# Editing a minibinder against a bacterial response regulatory domain-containing protein

The target is a bacterial response regulatory domain-containing protein: MSRILVVEDNEGNLELIRVVLEMAGYEVIGASSADVGLLAARKAHPDLILMDMHLPGMDGYEATRIIKGDKELKHIPVIAVTAVTDRTDEERVRACGCEGFIAKPVDTRSLAAQIAEFLKLGGVEPS

The starting binder is: MSEARKYIILIRLLYARYKSAGNDEQDEIKEELFELLERFQRPLYREERGEERRRREERRRRRQ

The two are predicted to dock like this:
């Protein structure tokens, strides 16, 4: 069973993603801030991180750079989740080390399949 | 109680029913959940998109 860390400060967005992924059989760990998310990543060793890029305080770009600079965490695919996507946003996402992005609003019916594809980037296959 | 909070409560109640249901009932509840989630998602998206646009404009004005 694949474990997904979801870093999202909006309770509604977090609940939506959690329900969709749990119905698809994923284990979901929620974090309401980047700091909590970093702690959770170190403790739970998730197979993939969904990172809201526009968090208050430490934003998702900074959090991703920390993850990718950490020898214990850098292997974990980080997928950016963002409501605004243009060429500038995509370049920032790639530059900070994200392996992909998902535009908001997330497509609730295809989200689980998108996660499955991104999990292949980390070399993790559901058994 | 805010509208977003009302949706979260409804989603949680329906999801609890999903988890406790038999297989055939789960398929029906799953469709109800997706419909509720899609209805809830519109106001969340519009609010976040507007806030992010304002933040980007503010940052742009501060740079020269």
């Amino acid at each position: 069973m694949s474990r997904i860390l979801v870093v999202e400060d909006n309770e509604g967005n977090l609940e939506l993603i959690r329900v969709v992924l749990e119905m698809a059989g994923y284990e979901v760990i929620g974090a309401s801030s980047a700091d909590v998310g970093l702690l959770a990543a170190r403790k739970a060793h998730p197979d993939l991180i969904l990172m809201d890029m526009h968090l208050p305080g430490m934003d998702g770009y900074e959090a991703t750079r920390i993850i990718k600079g950490d020898k214990e965490l850098k292997h974990i695919p980080v997928i950016a989740v963002t409501a605004v996507t243009d060429r500038t946003d995509e370049e920032r996402v790639r530059a900070c080390g994200c392996e992909g992005f998902i535009a908001k609003p997330v497509d609730t019916r295809s989200l689980a399949a998108q996660i499955a594809e991104f999990l292949k980037l980390g070399g993790v296959e559901p058994s | 109680m805010s509208e977003a909070r009302k949706y979260i409560i409804l989603i949680r109640l329906l999801y609890a029913r999903y988890k406790s249901a038999g297989n055939d009932e789960q398929d029906e509840i799953k469709e109800e959940l997706f419909e509720l989630l899609e209805r809830f998602q519109r106001p969340l998206y519009r609010e976040e998109r507007g806030e992010e646009r304002r933040r980007r404009e503010e940052r742009r004005r501060r740079r020269q």

All structures here are modelled, and the effects on binding are computed estimates that no experiment has tested.

## E48I

What does E48I, in the binder's second helix, do to predicted affinity?

Result: Predicted affinity increases. Glu48 hydrogen-bonds to the target's Asn13 and forms a salt bridge with its Lys104, but also sits near its negatively charged Glu8. Ile48 instead packs against target Asn10 and Asn13, while binder Glu52 takes over the bridge to Lys104 and binder Arg55 pairs with target Asp9. Less repulsion at this position and better packing probably both help. This variant becomes the parent, the design on which further edits are made.

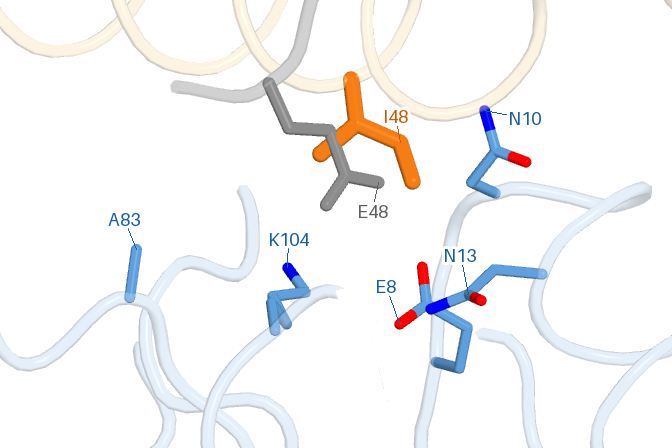
E48I, with the old side chain in gray, the new one in orange, and target Glu8, Asn10, Asn13 and Lys104 in blue. The close-ups each come from a single predicted structure, whose polar contacts are dashed; the text counts only contacts that most of the models share.

## Y18V

Does Y18V, in the first helix, reduce predicted affinity?

Result: Yes, the predicted drop is large. Tyr18 rests against the target's Met23, whereas valine makes no lasting contact, presumably because it is too short. Farther away, binder Glu47 loses its hydrogen bond to target Asn10. The parent keeps tyrosine.

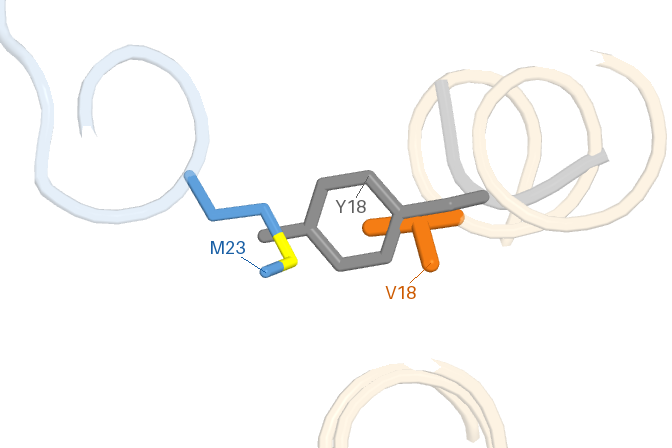
Y18V beside target Met23.

## E31Q

Does the E31Q variant retain less modelled affinity than the parent?

Result: No, it is predicted to retain about the same. The salt bridge from Glu31, in the second helix, to target Arg109 becomes a hydrogen bond, suggesting that the charge is dispensable. The edit is not kept.

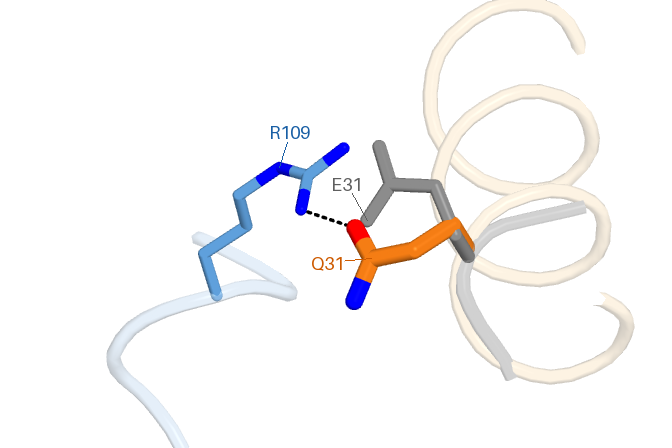
E31Q beside target Arg109.

## I48V

Is I48V expected to damage binding?

Result: It is; predicted binding suffers. Valine still touches target Asn10 but loses isoleucine's contact with Asn13. One carbon smaller, it seems to cover too little of this surface. Ile48 stays.

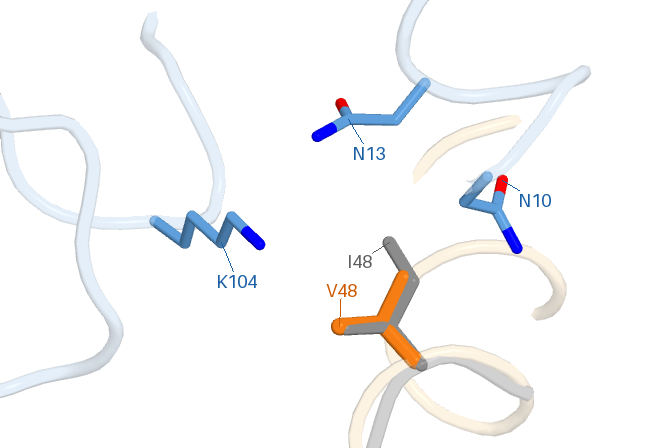
I48V with target Asn10, Asn13 and Lys104.

## E47S

How does E47S affect computed affinity?

Result: Computed affinity decreases. From the second helix, Glu47 hydrogen-bonds to target Asn10, which serine only grazes. Serine can form hydrogen bonds too, so the likely problem is reach. The parent keeps glutamate.

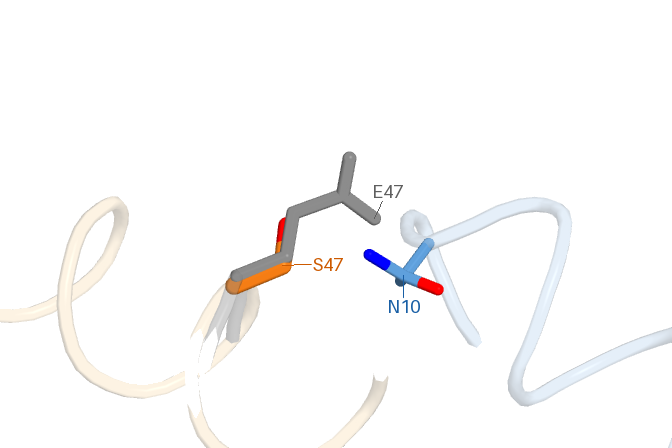
E47S beside target Asn10.

## I48P

Does I48P lower the binder's predicted affinity?

Result: Yes, it is predicted to lower it. Proline gives up the packing against target Asn10 and Asn13, and binder Phe34, Leu44 and Glu47 lose contacts as well. Proline lacks the backbone amide hydrogen that a helix uses, so distortion may explain these wider losses. The edit is dropped.

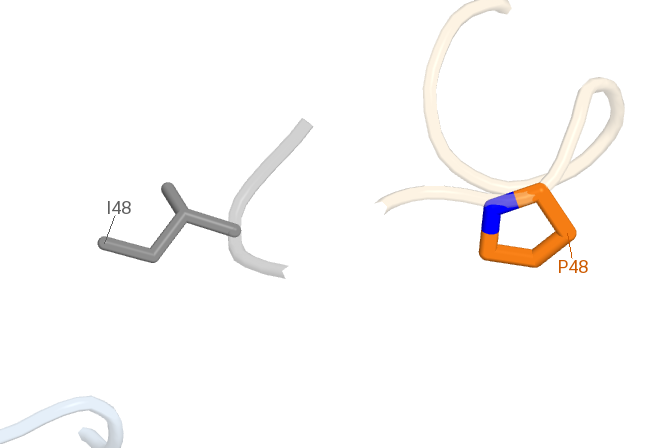
I48P, with the old binder laid onto the new pose.

## Y15K

Does the Y15K variant hold less predicted affinity than the parent?

Result: Yes, far less in the model. Tyr15, in the first helix, lies across target Val19, Glu22 and Met23 and hydrogen-bonds to Glu22. Lysine keeps Val19 and forms a salt bridge with Glu22, but loses Met23, and binder Arg12 loses its bridge to target Glu11. The new charge pair apparently cannot replace a broad aromatic ring. Tyr15 stays.

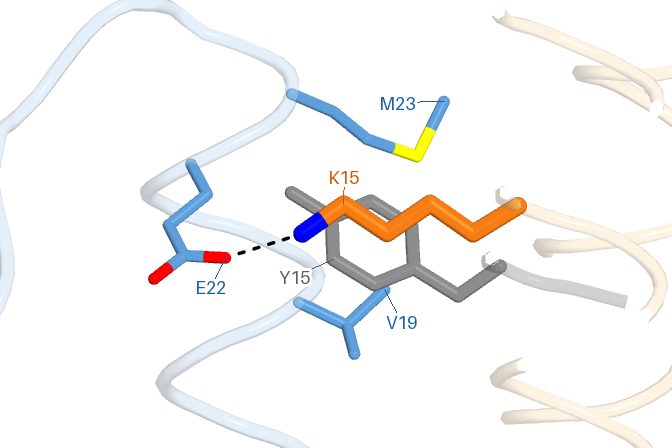
Y15K with target Val19, Glu22 and Met23.

## R55N

Does R55N harm modelled binding?

Result: It doesn't; predicted binding is about the same. Late in the second helix, Arg55 pairs with target Asp9, hydrogen-bonds to the backbone of His54 and leans on Pro56. Asparagine merely brushes Pro56. Perhaps the lost polar contacts only just repay the cost of displacing water. The parent is unchanged.

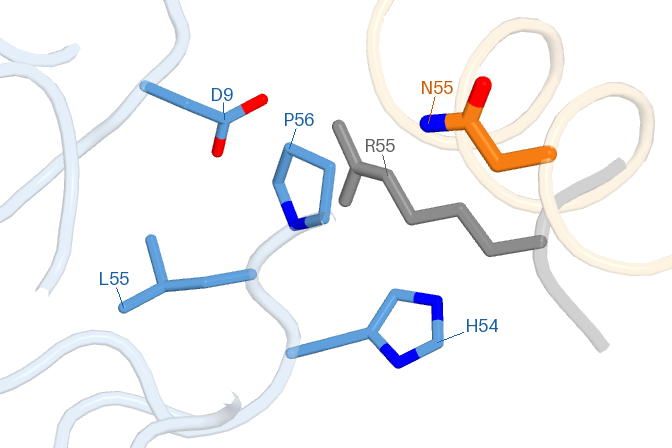
R55N with target Asp9, His54 and Pro56.

## L33M

What happens to predicted affinity with L33M, in the second helix?

Result: Predicted affinity falls sharply. Leucine and methionine both touch target Met23, so that contact does not explain the result. Elsewhere, binder Ile8 and Ile11 gain contacts, while binder Lys30 and Glu47 lose theirs with target Met23 and Asn10, respectively. The binder may be seated differently. Leu33 stays.

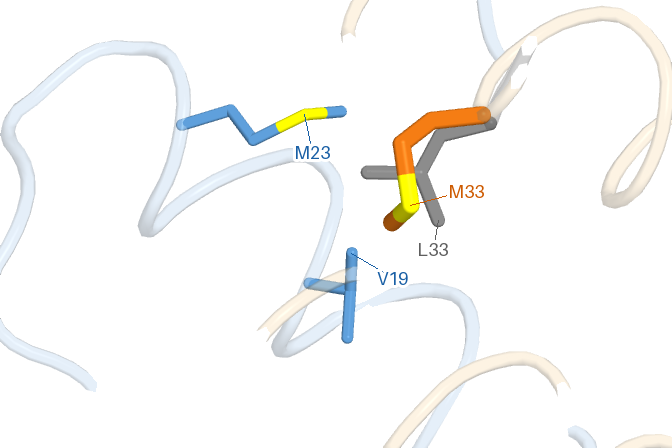
L33M with target Val19 and Met23.

## L33Y

Is L33Y expected to reduce affinity?

Result: Yes, the computed loss is large. Tyrosine keeps leucine's contact with target Met23 and adds packing and a backbone hydrogen bond at Val19. However, binder Arg12 loses target Glu11, Phe34 loses target Val20, and Glu47 loses target Asn10. Together with the methionine variant, this suggests that leucine's shape lets the surrounding interface fit. The edit is not kept.

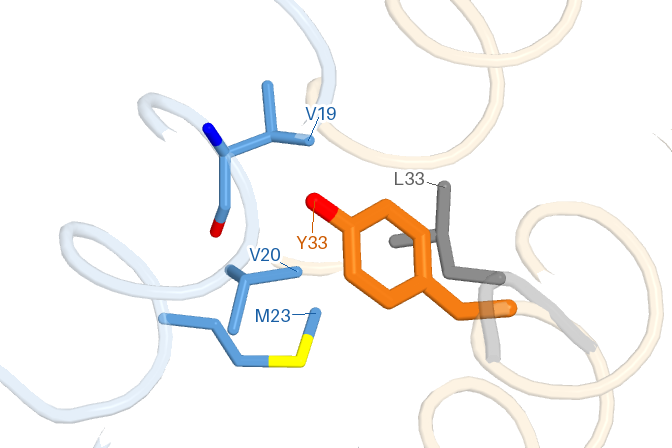
L33Y with target Val19, Val20 and Met23.

## E38N

Does the E38N variant retain less computed affinity than the parent?

Result: No, the prediction is about level. This second-helix position trades a salt bridge with target Arg109 for a hydrogen bond to target Thr108, and binder Phe34 slips off target Val20. The new bond may offset the losses. The parent keeps Glu38.

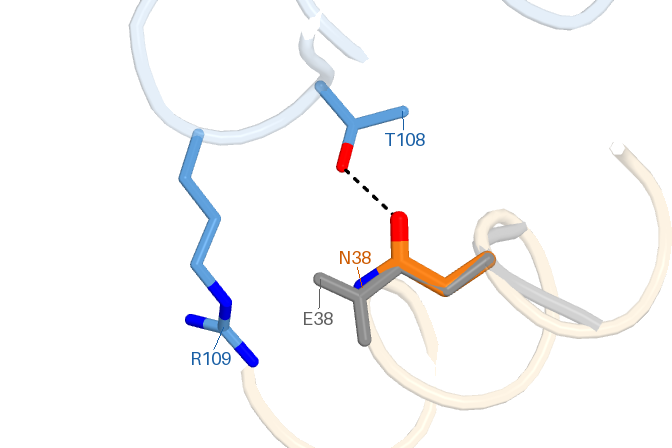
E38N with target Thr108 and Arg109.

## Y45Q

Does Y45Q damage predicted binding?

Result: It doesn't; binding is predicted to improve. Tyr45, in the second helix, lies against Lys104 and Pro105 in a target loop. Glutamine keeps only Pro105, and binder Glu52 loses its salt bridge to Lys104. These contacts do not explain the gain, though a smaller polar side chain may sit more easily beside the loop. This variant, carrying E48I+Y45Q, becomes the parent.

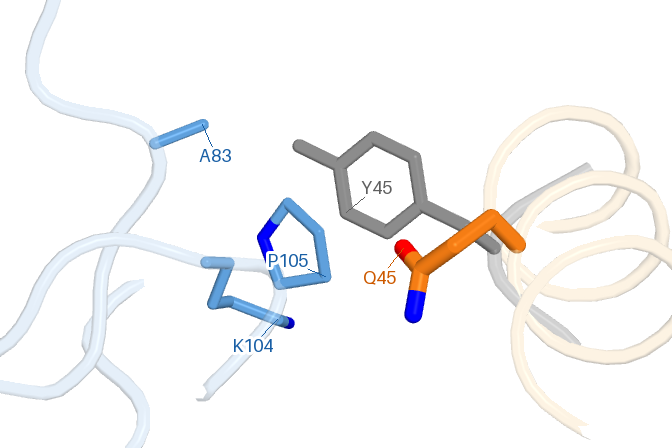
Y45Q with target Ala83, Lys104 and Pro105.

## I48M

What effect does I48M have on modelled affinity?

Result: No discernible effect is predicted. Like isoleucine, methionine packs against target Asn10 and Asn13, and it also reaches Lys104. Covering both asparagines with a nonpolar side chain, which valine and proline fail to do, seems to be what counts. Ile48 stays.

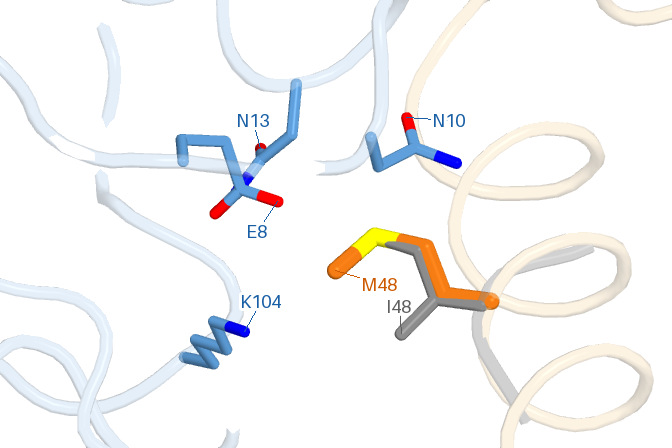
I48M with target Glu8, Asn10, Asn13 and Lys104.

## E31T

Does E31T reduce predicted affinity?

Result: No, it leaves the prediction much as it is. Threonine loses the salt bridge to target Arg109 and finds no stable contact in its place. As with glutamine, the inference is that position 31 contributes little. The edit is not carried forward.

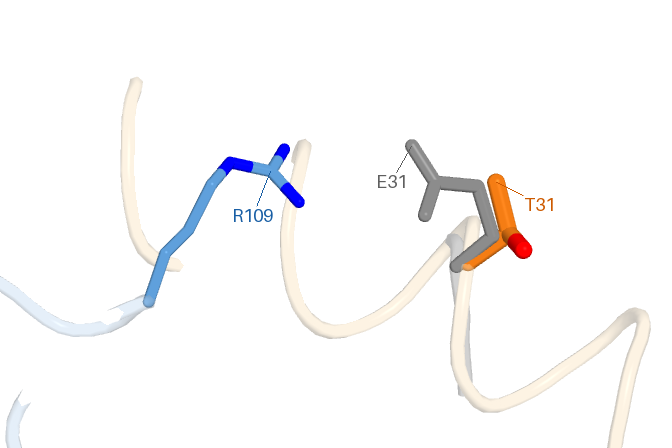
E31T beside target Arg109.

## F34Y

Is the F34Y variant expected to hold less affinity than the parent?

Result: No, it is expected to hold about as much. From the second helix, either ring contacts target Val20, Met23, Thr108 and Arg109. The ring probably does the work, with room to spare for a hydroxyl. The parent keeps Phe34.

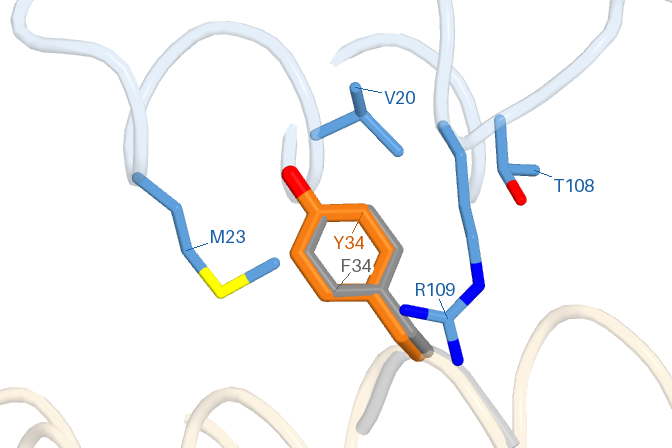
F34Y with target Val20, Met23, Thr108 and Arg109.

## L44T

Does L44T impair computed binding?

Result: It does; predicted binding suffers badly. Leu44, in the second helix, sits against target Gly12 and Asn13. Threonine only skims target Asn10 and Asn13, and binder Phe34 loses target Val20. Glycine has no side chain, so it likely leaves a hollow that leucine fills and the shorter, more polar threonine cannot. Leu44 stays.

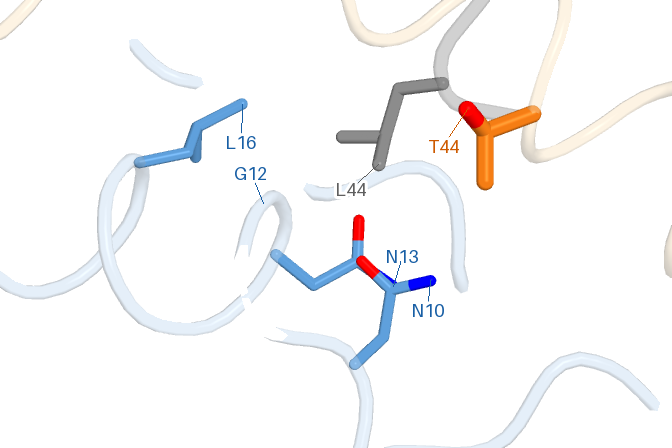
L44T with target Asn10, Gly12, Asn13 and Leu16.

## What the target wants from a binder

The best design carries E48I+Y45Q. Its interface is modelled with confidence, and it is predicted to bind far better than the starting binder.

Its sequence is: MSEARKYIILIRLLYARYKSAGNDEQDEIKEELFELLERFQRPLQREIRGEERRRREERRRRRQ

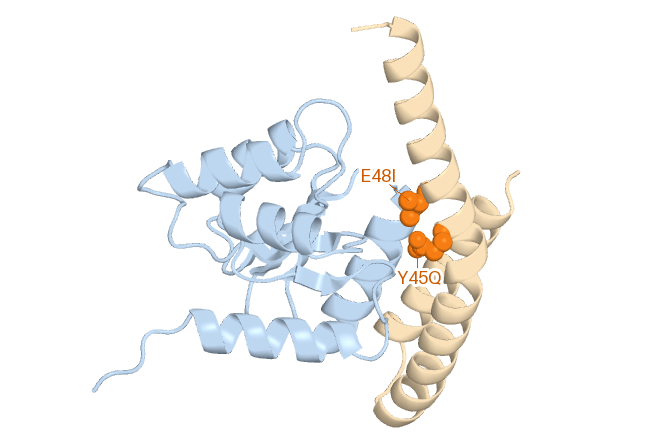
The final complex, with the target in pale blue, the binder in pale orange and the side chains of E48I+Y45Q as orange spheres.

The predictions favor close packing along the target helix that runs from Gly12 to Met23. Near target Met23, they favor tyrosines at binder positions 15 and 18, leucine at 33, and either phenylalanine or tyrosine at 34. Around target Asn10, Gly12 and Asn13, they favor leucine at 44, a hydrogen-bonding side chain with glutamate's reach at 47, and isoleucine or methionine at 48. Beside target Pro105, they prefer glutamine to tyrosine at 45.

The salt bridges from binder positions 31, 38 and 55 can each be given up singly at little predicted cost. The predictions argue against shortening the side chains at 18, 44, 47 or 48, putting lysine at 15, placing glutamate or proline at 48, and replacing Leu33 with methionine or tyrosine, even where the replacement adds contacts.